# Fitting a helical minibinder to a nucleotide adenylyltransferase

How does a small protein hold on to a surface that is part oily and part charged? That is the problem posed by this site on a probable nicotinate-nucleotide adenylyltransferase from Gammaproteobacteria. Leucines, a proline and a tryptophan lie among arginines, a lysine and several acids, and burying the first group must not cost the second too much of its contact with water.

The target: MRKRVGVYGGMFDPVHCGHLAVAELAVEALSLDRILLVPCKLPNHRHAASASGPQRLDMLGLACAKKPQLEASPIELEREGVSYSVDTLAQLRAADPDTDFVFVLGRDAFEGLPRWERWERLLDENLLAVVSRPGVSVSRESADLTQLKARQVASPEALFSAAAGKVILLDELQSPLSSTLVRAAIAKEGLTEDGGRERWLPSAVQAYIETHGLYKKSDNKD

The starting binder: MKTFAEFIDKMMELMEEAAKINPEKYREFFRIFEEWLEELIEAEDEDFQEAYEEFLEYFSDYLK

Predicted starting complex, target first:
């Protein structure tokens, strides 16, 4: 029996409960054996407070610790040079040819896909699951609509019966959480005394942020 | 006075309730929320109570 494994990429700076909810949605909706949360290697040139790749991986490991179907993966951080999603997926397939991988991404990322390195190969060689907002079925035109019409399937069974090149839409409740909001709250107010933001961040992630002094406002007051 | 985190927690709760009632209204509220949020991220901390009370009025008017 072939395993079904999700691949969910992002900055995770930091990982928060919104990310975990998307990962859990994908596991449940697609009956995945597990999902890999893959922090990207992108430099944080625009944000002095951004956590390093290893720190983002550590926080992902902590976030996944009590969730056996969720797993932090260092695959992009360990690769030399620039890391592209098409290469990550190819590497996973090559290492585990008896597993069906599905690339999980948000609707905004999917709409921007034509700007990604070798995006047509990514679509042709892989299965995609696009997490979409309730009530927003089709929002843009051109490449987004064309790829959905050509590739969309209605069920996990139809998705995994294909070798590649198919897309499934998953409905989610939209959450206002984002790493930007989390960083803003920490910069404005710090962390709560007893980790009272369990709806935002797992307590172990909050402790890590506090211990490592992450996301603090610049302390240049005297 | 409400903290920024407490404000966001309450907003998340209200948005979850709106999604159960009417997903189209949820999408509309989310767009409005994003506009307010951009301003609140730039604002000083003491503005959150007023913004919270204004949002509750919008929420009440839009849902029922």
């Amino acid at each position: 029996m072939r395993k079904r494994v999700g691949v969910y990429g992002g900055m995770f700076d930091p990982v928060h409960c919104g990310h975990l909810a998307v990962a859990e949605l994908a596991v449940e909706a697609l009956s995945l054996d597990r999902i890999l949360l893959v922090p990207c290697k992108l430099p944080n040139h625009r944000h002095a407070a951004s956590a390093s790749g290893p720190q983002r991986l550590d926080m992902l490991g902590l976030a996944c610790a009590k969730k056996p179907q969720l797993e932090a993966s260092p695959i992009e951080l360990e690769r030399e040079g620039v890391s592209y999603s098409v290469d990550t997926l190819a590497q996973l397939r090559a290492a585990d040819p008896d597993t069906d991988f599905v690339f999980v991404l948000g609707r905004d990322a999917f709409e921007g896909l034509p700007r990604w390195e070798r995006w047509e190969r990514l679509l042709d060689e892989n299965l995609l699951a696009v997490v979409s907002r309730p009530g927003v079925s089709v929002s843009r035109e051109s490449a987004d609509l064309t790829q959905l019409k050509a590739r969309q399937v209605a069920s996990p069974e139809a998705l995994f019966s294909a070798a590649a090149g198919k897309v499934i839409l998953l409905d989610e409740l939209q959450s206002p959480l984002s790493s930007t909001l989390v960083r803003a709250a920490i910069a404005k107010e710090g962390l709560t005394e007893d980790g009272g933001r369990e709806r935002w961040l797992p307590s172990a992630v909050q402790a890590y942020i506090e211990t490592h002094g992450l996301y603090k406002k610049s302390d240049n007051k005297d | 006075m409400k903290t920024f985190a407490e404000f966001i927690d309450k907003m998340m709760e209200l948005m979850e309730e709106a999604a159960k009632i009417n997903p189209e209204k949820y999408r509309e509220f989310f767009r409005i929320f994003e506009e307010w949020l951009e301003e609140l991220i730039e604002a000083e901390d003491e503005d959150f109570q007023e913004a919270y009370e204004e949002f509750l009025e919008y929420f009440s008017d839009y849902l029922k």

Nothing here is measured in a lab: every structure and every outcome is computed.

Our binder has 64 residues in three helices, so any residue numbered above 64 belongs to the target. Each candidate is made from, and compared with, the best design so far, which we call the reference. We begin with a binder that the prediction cannot place on the target with confidence.

## Around Pro176 and Trp200

Would we regret ordering D9E/F33Y? No, predicted binding improves, and this becomes the reference. With the binder now settled on the target, Glu9 on helix 1 forms a salt bridge with Arg199, and both hydrogen-bonds to and rests against Trp200. Tyr33 on helix 2 lies against Pro176 and hydrogen-bonds to its backbone. Glutamate reaches one carbon farther than aspartate, and tyrosine adds a hydroxyl to phenylalanine. Either could matter, but they arrive together.

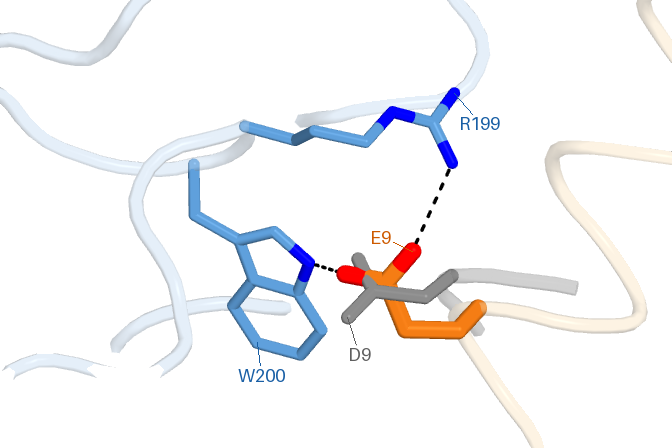
D9E beside Arg199 and Trp200, with the old side chain in gray, the new one in orange and target residues in blue. The close-ups each come from a single predicted structure, whose polar contacts are dashed; the description keeps to bonds found in a majority of the models.

Is E6Y/M12F/R31V predicted to bind more strongly or more weakly? More strongly, so we keep all three mutations. Met12 on helix 1 touches only Pro176, whereas Phe12 also reaches Leu177, Leu181 and Trp200. Nearby, Phe4 trades Ala184 for Leu181, and Ala19 and Ile41 lose some packing. A broad ring covering nonpolar surface is the likeliest explanation, though positions 6 and 31, which make no lasting target contact, could contribute indirectly.

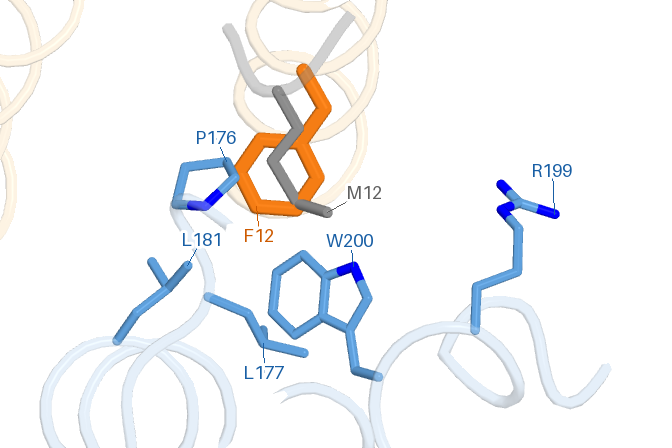
M12F among Pro176, Leu177, Leu181, Arg199 and Trp200.

## Along the target helix that carries Leu181

Is L40R/I41M deleterious to predicted binding? Yes, and the reference stands. In the reference, both helix 2 residues hydrogen-bond to Lys188 through the backbone, and the candidate loses both bonds. Met41 extends the old Ala184 contact to Thr180 and Leu181, but Phe12 loses Leu181 and Phe30 loses Gln174. More contact at one position can come with less elsewhere.

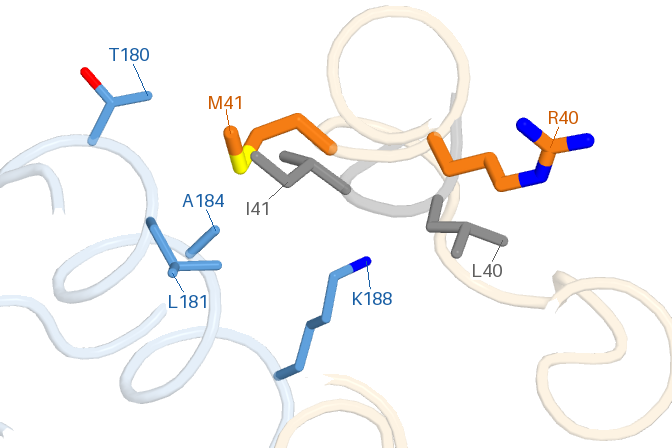
L40R/I41M near Thr180, Leu181, Ala184 and Lys188.

Would I8E/F12V/A19L be an order to regret? Very probably: predicted binding is far worse, with no reliable placement left. In the reference, Ile8 sits against Leu181 and Trp200, Phe12 covers the adjoining patch, and Ala19 grazes Leu173. Putting a charge on that oily surface while shrinking its neighbor plausibly undoes the core of the interface, although we cannot divide the blame among three mutations.

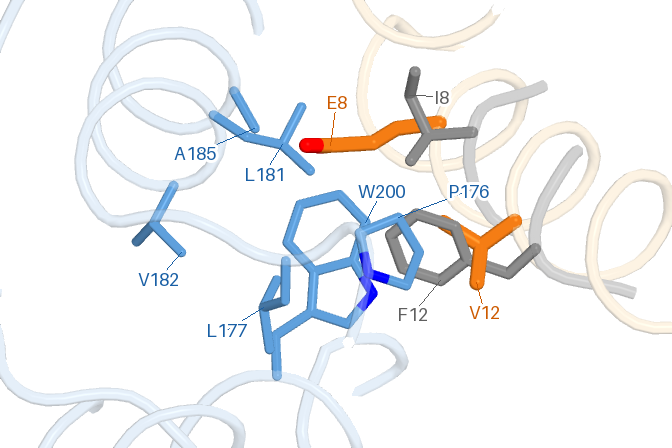
I8E/F12V laid onto the reference pose, near Pro176, Leu177, Leu181 and Trp200.

Which word suits the predicted binding of M15L/F48Y, stronger or weaker? Stronger, and we have a new reference. Leu15 on helix 1 keeps methionine's contact with Pro176. Tyr48 on helix 3 just reaches Lys188, where phenylalanine had no regular partner, while Glu9 stops packing against Trp200. A less flexible side chain at 15 or a hydroxyl near the lysine may help, but such small contact changes do not settle it.

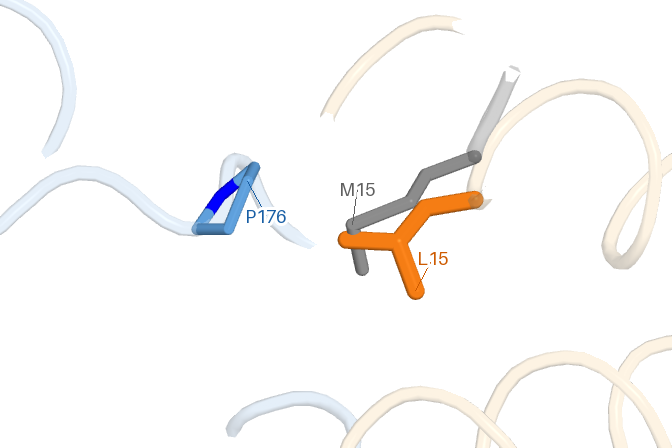
M15L beside Pro176.

Does F4M/I41Y harm predicted binding? Yes, severely: the binder no longer has a dependable position. The reference's Phe4, on helix 1, lies across Leu181, Ala185 and Lys188, with a backbone hydrogen bond to Glu189, and Ile41 rests on Ala184. Methionine may be a poor substitute for the flat ring, or tyrosine may be too bulky so near the target helix.

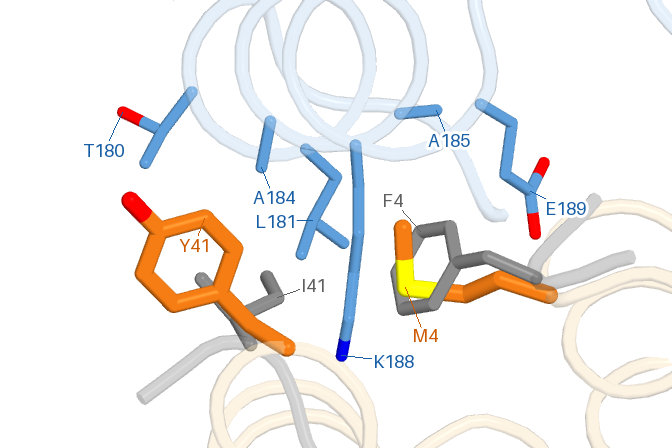
F4M/I41Y with Thr180, Leu181, Ala184, Ala185, Lys188 and Glu189.

## Between Leu173 and Lys188

Should we expect to regret A19L/L40E? Probably, since modelled binding gets worse. Leu19 on helix 1 turns alanine's glancing contact with Leu173 into real packing, and Arg27 gains a contact with Pro134. Glu40 makes a backbone hydrogen bond to Lys188, which Leu40 only brushes, but it forms no salt bridge. These look like gains, so the contacts do not explain the loss.

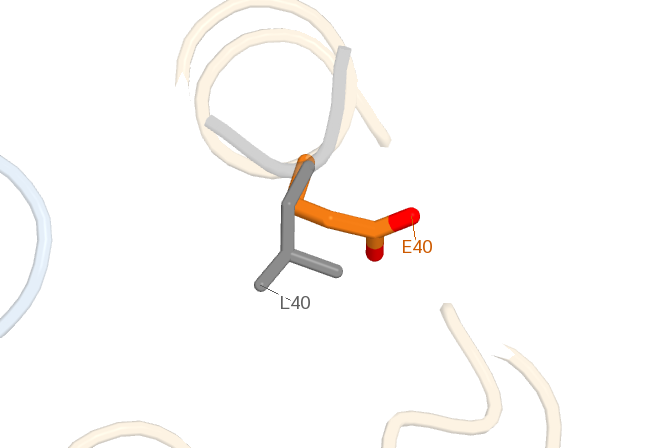
L40E, with no target residue close enough to be drawn.

Stronger or weaker for A19N/V31L/E44G? Weaker, the prediction says. Asn19 also presses more closely on Leu173, though its polar amide is a poor match for leucine. Position 31 on helix 2 and position 44 in the following loop stay out of regular contact with the target. Glycine might loosen that loop, but the cause is uncertain.

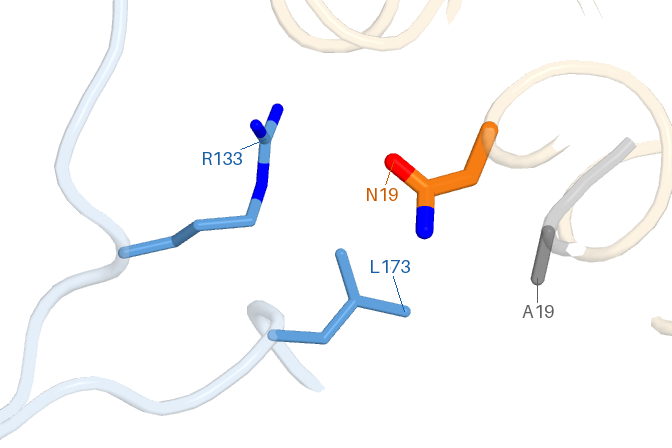
A19N near Arg133 and Leu173.

## The nonpolar center

Is F12V/I41M deleterious? Yes, predicted binding falls. Valine keeps only Pro176, giving up the ring's contacts with Leu177 and Leu181, and Leu15 loses Pro176. Met41 adds Thr180 and a backbone hydrogen bond to Lys188, and Glu9 regains its packing on Trp200, yet the balance is unfavorable. Position 12 seems to need its bulk, although Met41 has now appeared in two weaker candidates. Because Val12 and Leu19 each allow a bound pose in other candidates, Glu8 becomes the leading suspect in the earlier collapse.

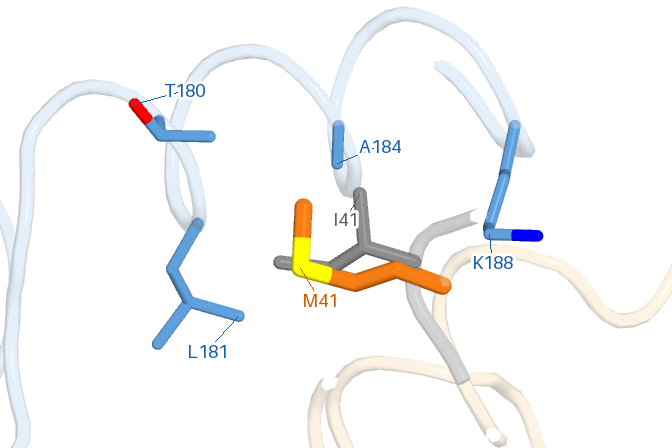
I41M beside Thr180, Leu181, Ala184 and Lys188.

Would we be sorry to have ordered L37I/A51I? No, computed binding improves, and both mutations join the reference. Leu37 on helix 2 hardly reaches Leu181, whereas Ile37 packs against it. The two side chains have the same atoms, so branching nearer the backbone may simply fit better. Position 51 on helix 3 has no consistent target contact before or after, though Ile51 could act through the binder's own fold.

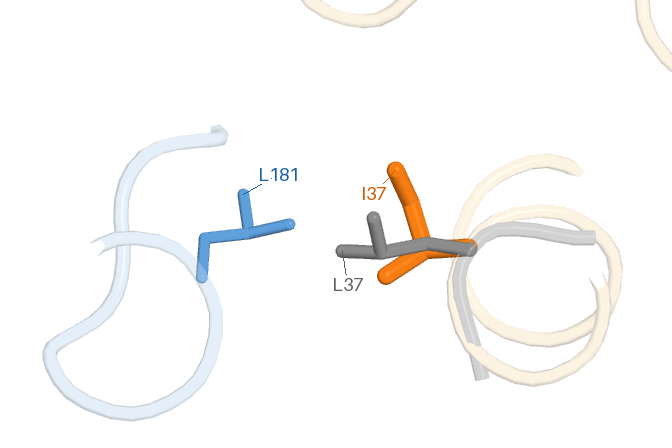
L37I beside Leu181.

## The charged edges of the site

Does A19K/E34R make predicted binding stronger or weaker? Much weaker. Glu34 on helix 2 forms a salt bridge with Arg107, despite lying near the like charge of Asp108. Arg34 gives up that bridge and sits near another positive residue, Arg133. Lys19 loses the light touch on Leu173, and packing also disappears at Ala5, Leu15 and Tyr26. The charge reversal is a plausible cause, but it is not alone.

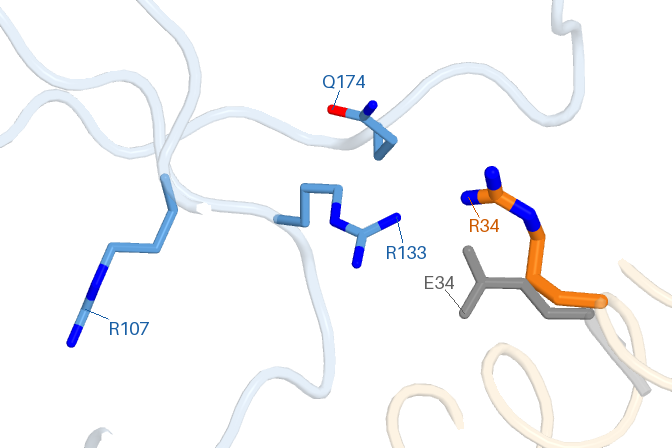
E34R near Arg107, Arg133 and Gln174.

Is A5V/E34R deleterious to modelled binding? Yes, greatly. Val5 on helix 1 keeps alanine's backbone hydrogen bond to Glu189 and its contact with Trp200, adding packing on Glu189 and Arg197. Arg34 loses the salt bridge and finds no steady partner. Phe12 loses Leu181, and Tyr26 moves from Leu173 to Gln174, losing its hydrogen bond to that residue's backbone. The missing bridge may be responsible, or valine may wedge the helix out of position.

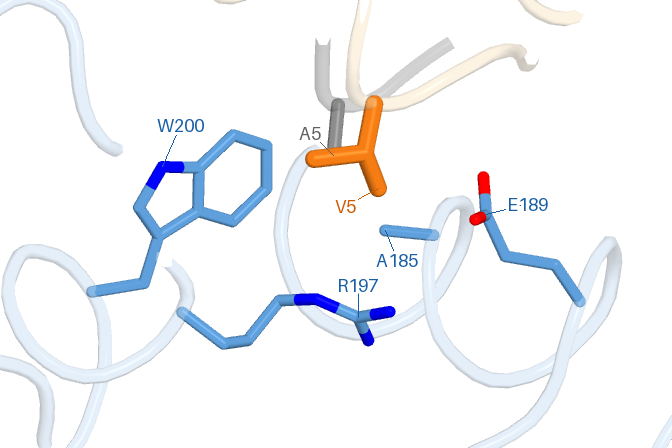
A5V among Ala185, Glu189, Arg197 and Trp200.

Is T3G/R27K an order we would regret? Very likely: predicted binding is far worse, and the binder shifts on the target. Thr3, just before helix 1, rests on Glu189, which glycine scarcely touches. Arg27 on helix 2 bridges to Asp171 and lies against Arg133 despite their shared charge. Lys27 pairs with Glu111 instead, while Phe12 gains Ser175 but leaves Leu177, Leu181 and Trp200. These two edge residues may help keep the center aligned, and preserving a charge need not preserve its partner.

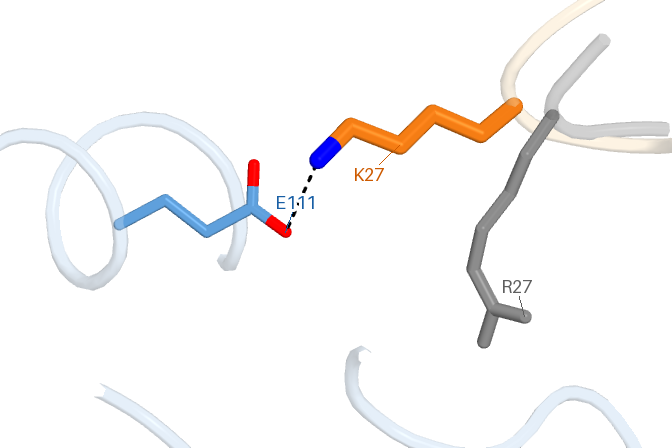
R27K and Glu111, with the old binder laid onto the new pose.

Which way does predicted binding move with P23I/F29L/E34R, all on helix 2? It becomes much weaker, again with a shifted pose. Ile23 packs on Leu173, which proline only skims, and position 29 stays clear of the target. Arg34 exchanges the Arg107 bridge for proximity to Arg133. Phe30 loses Gln174 and Ser175, and Tyr33 loses its hydrogen bond to Pro176, suggesting that helix 2 has slipped along this target loop.

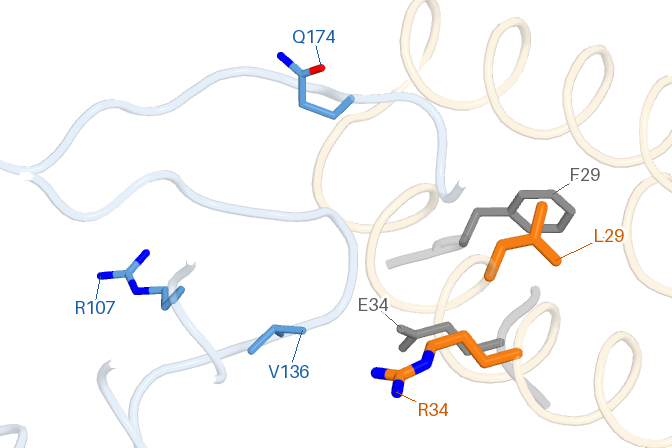
F29L/E34R with Arg107, Val136 and Gln174.

Is N22S/P23I/E34R deleterious? Yes, predicted binding drops, though less steeply. Loop position 22 has no regular target contact with either side chain. Ile23 again packs on Leu173, and Arg34 is left unpaired. Since the previous candidate shares two of these mutations, its larger loss may owe something to replacing Phe29, perhaps through the binder's internal packing.

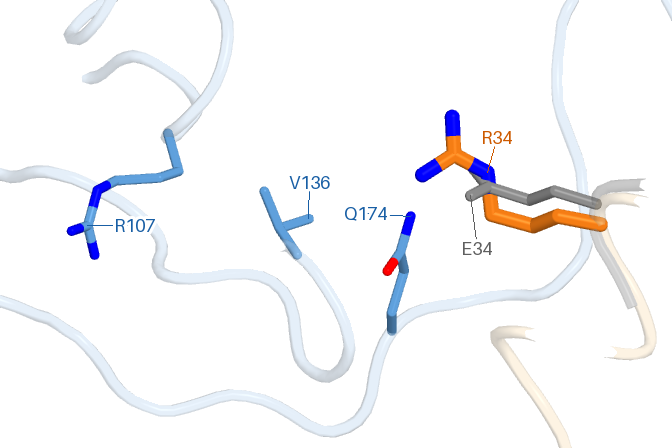
E34R near Arg107, Val136 and Gln174.

Would we regret I8V/E13D/E34R? Probably; computed binding is worse. On helix 1, Val8 retains isoleucine's contacts with Leu181 and Trp200, Asp13 newly brushes Arg199, and Glu9 regains packing on Trp200. Arg34 now forms a salt bridge with Asp108 in place of the Arg107 bridge, but it is also close to Arg133. Every candidate carrying E34R fares worse, which points to the glutamate's value, although that mutation is never tested alone.

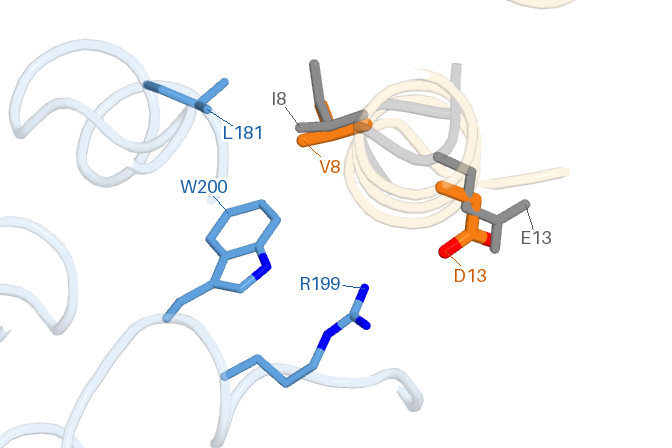
I8V/E13D with Leu181, Arg199 and Trp200.

## What this target asks of a binder

The best design is the reference established by L37I/A51I. It carries E6Y/D9E/M12F/M15L/R31V/F33Y/L37I/F48Y/A51I, and it has a confidently modelled interface and far better predicted binding than the start.

Its sequence: MKTFAYFIEKMFELLEEAAKINPEKYREFFVIYEEWIEELIEAEDEDYQEIYEEFLEYFSDYLK

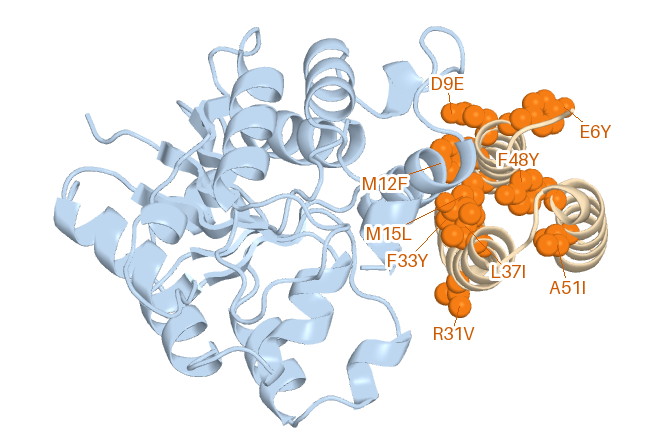
The whole complex, with the target in pale blue, the binder in pale orange and side chains that differ from the start as orange spheres.

The predictions favor a well-filled nonpolar center over the target's Pro176, Leu177, Leu181 and Trp200. The binder supplies it with aromatic rings at 4 and 12 and branched hydrocarbon side chains at 8, 15 and 37, with Ile41 on nearby Ala184. The rings of Tyr26, Phe30 and Tyr33 line the loop from Leu173 to Pro176, and both tyrosines hydrogen-bond to its backbone.

Around that center, the predictions favor specific polar partners: Glu9 for Arg199 and Trp200, Arg27 for Asp171, and Glu34 for Arg107. Thr3 and the backbone at 4 and 5 meet Glu189, while Tyr48 and the backbone at 41 and 43 hold Lys188.

They disfavor candidates with a charge at 8, a small side chain at 12, arginine at 34, a replacement for Leu40 or Ile41, or anything larger tried in place of Ala19. Since these mutations all come in combinations, each warning is an inference. The broader pattern is that extra contacts at the rim do not pay in these predictions when central packing or an established salt bridge is lost.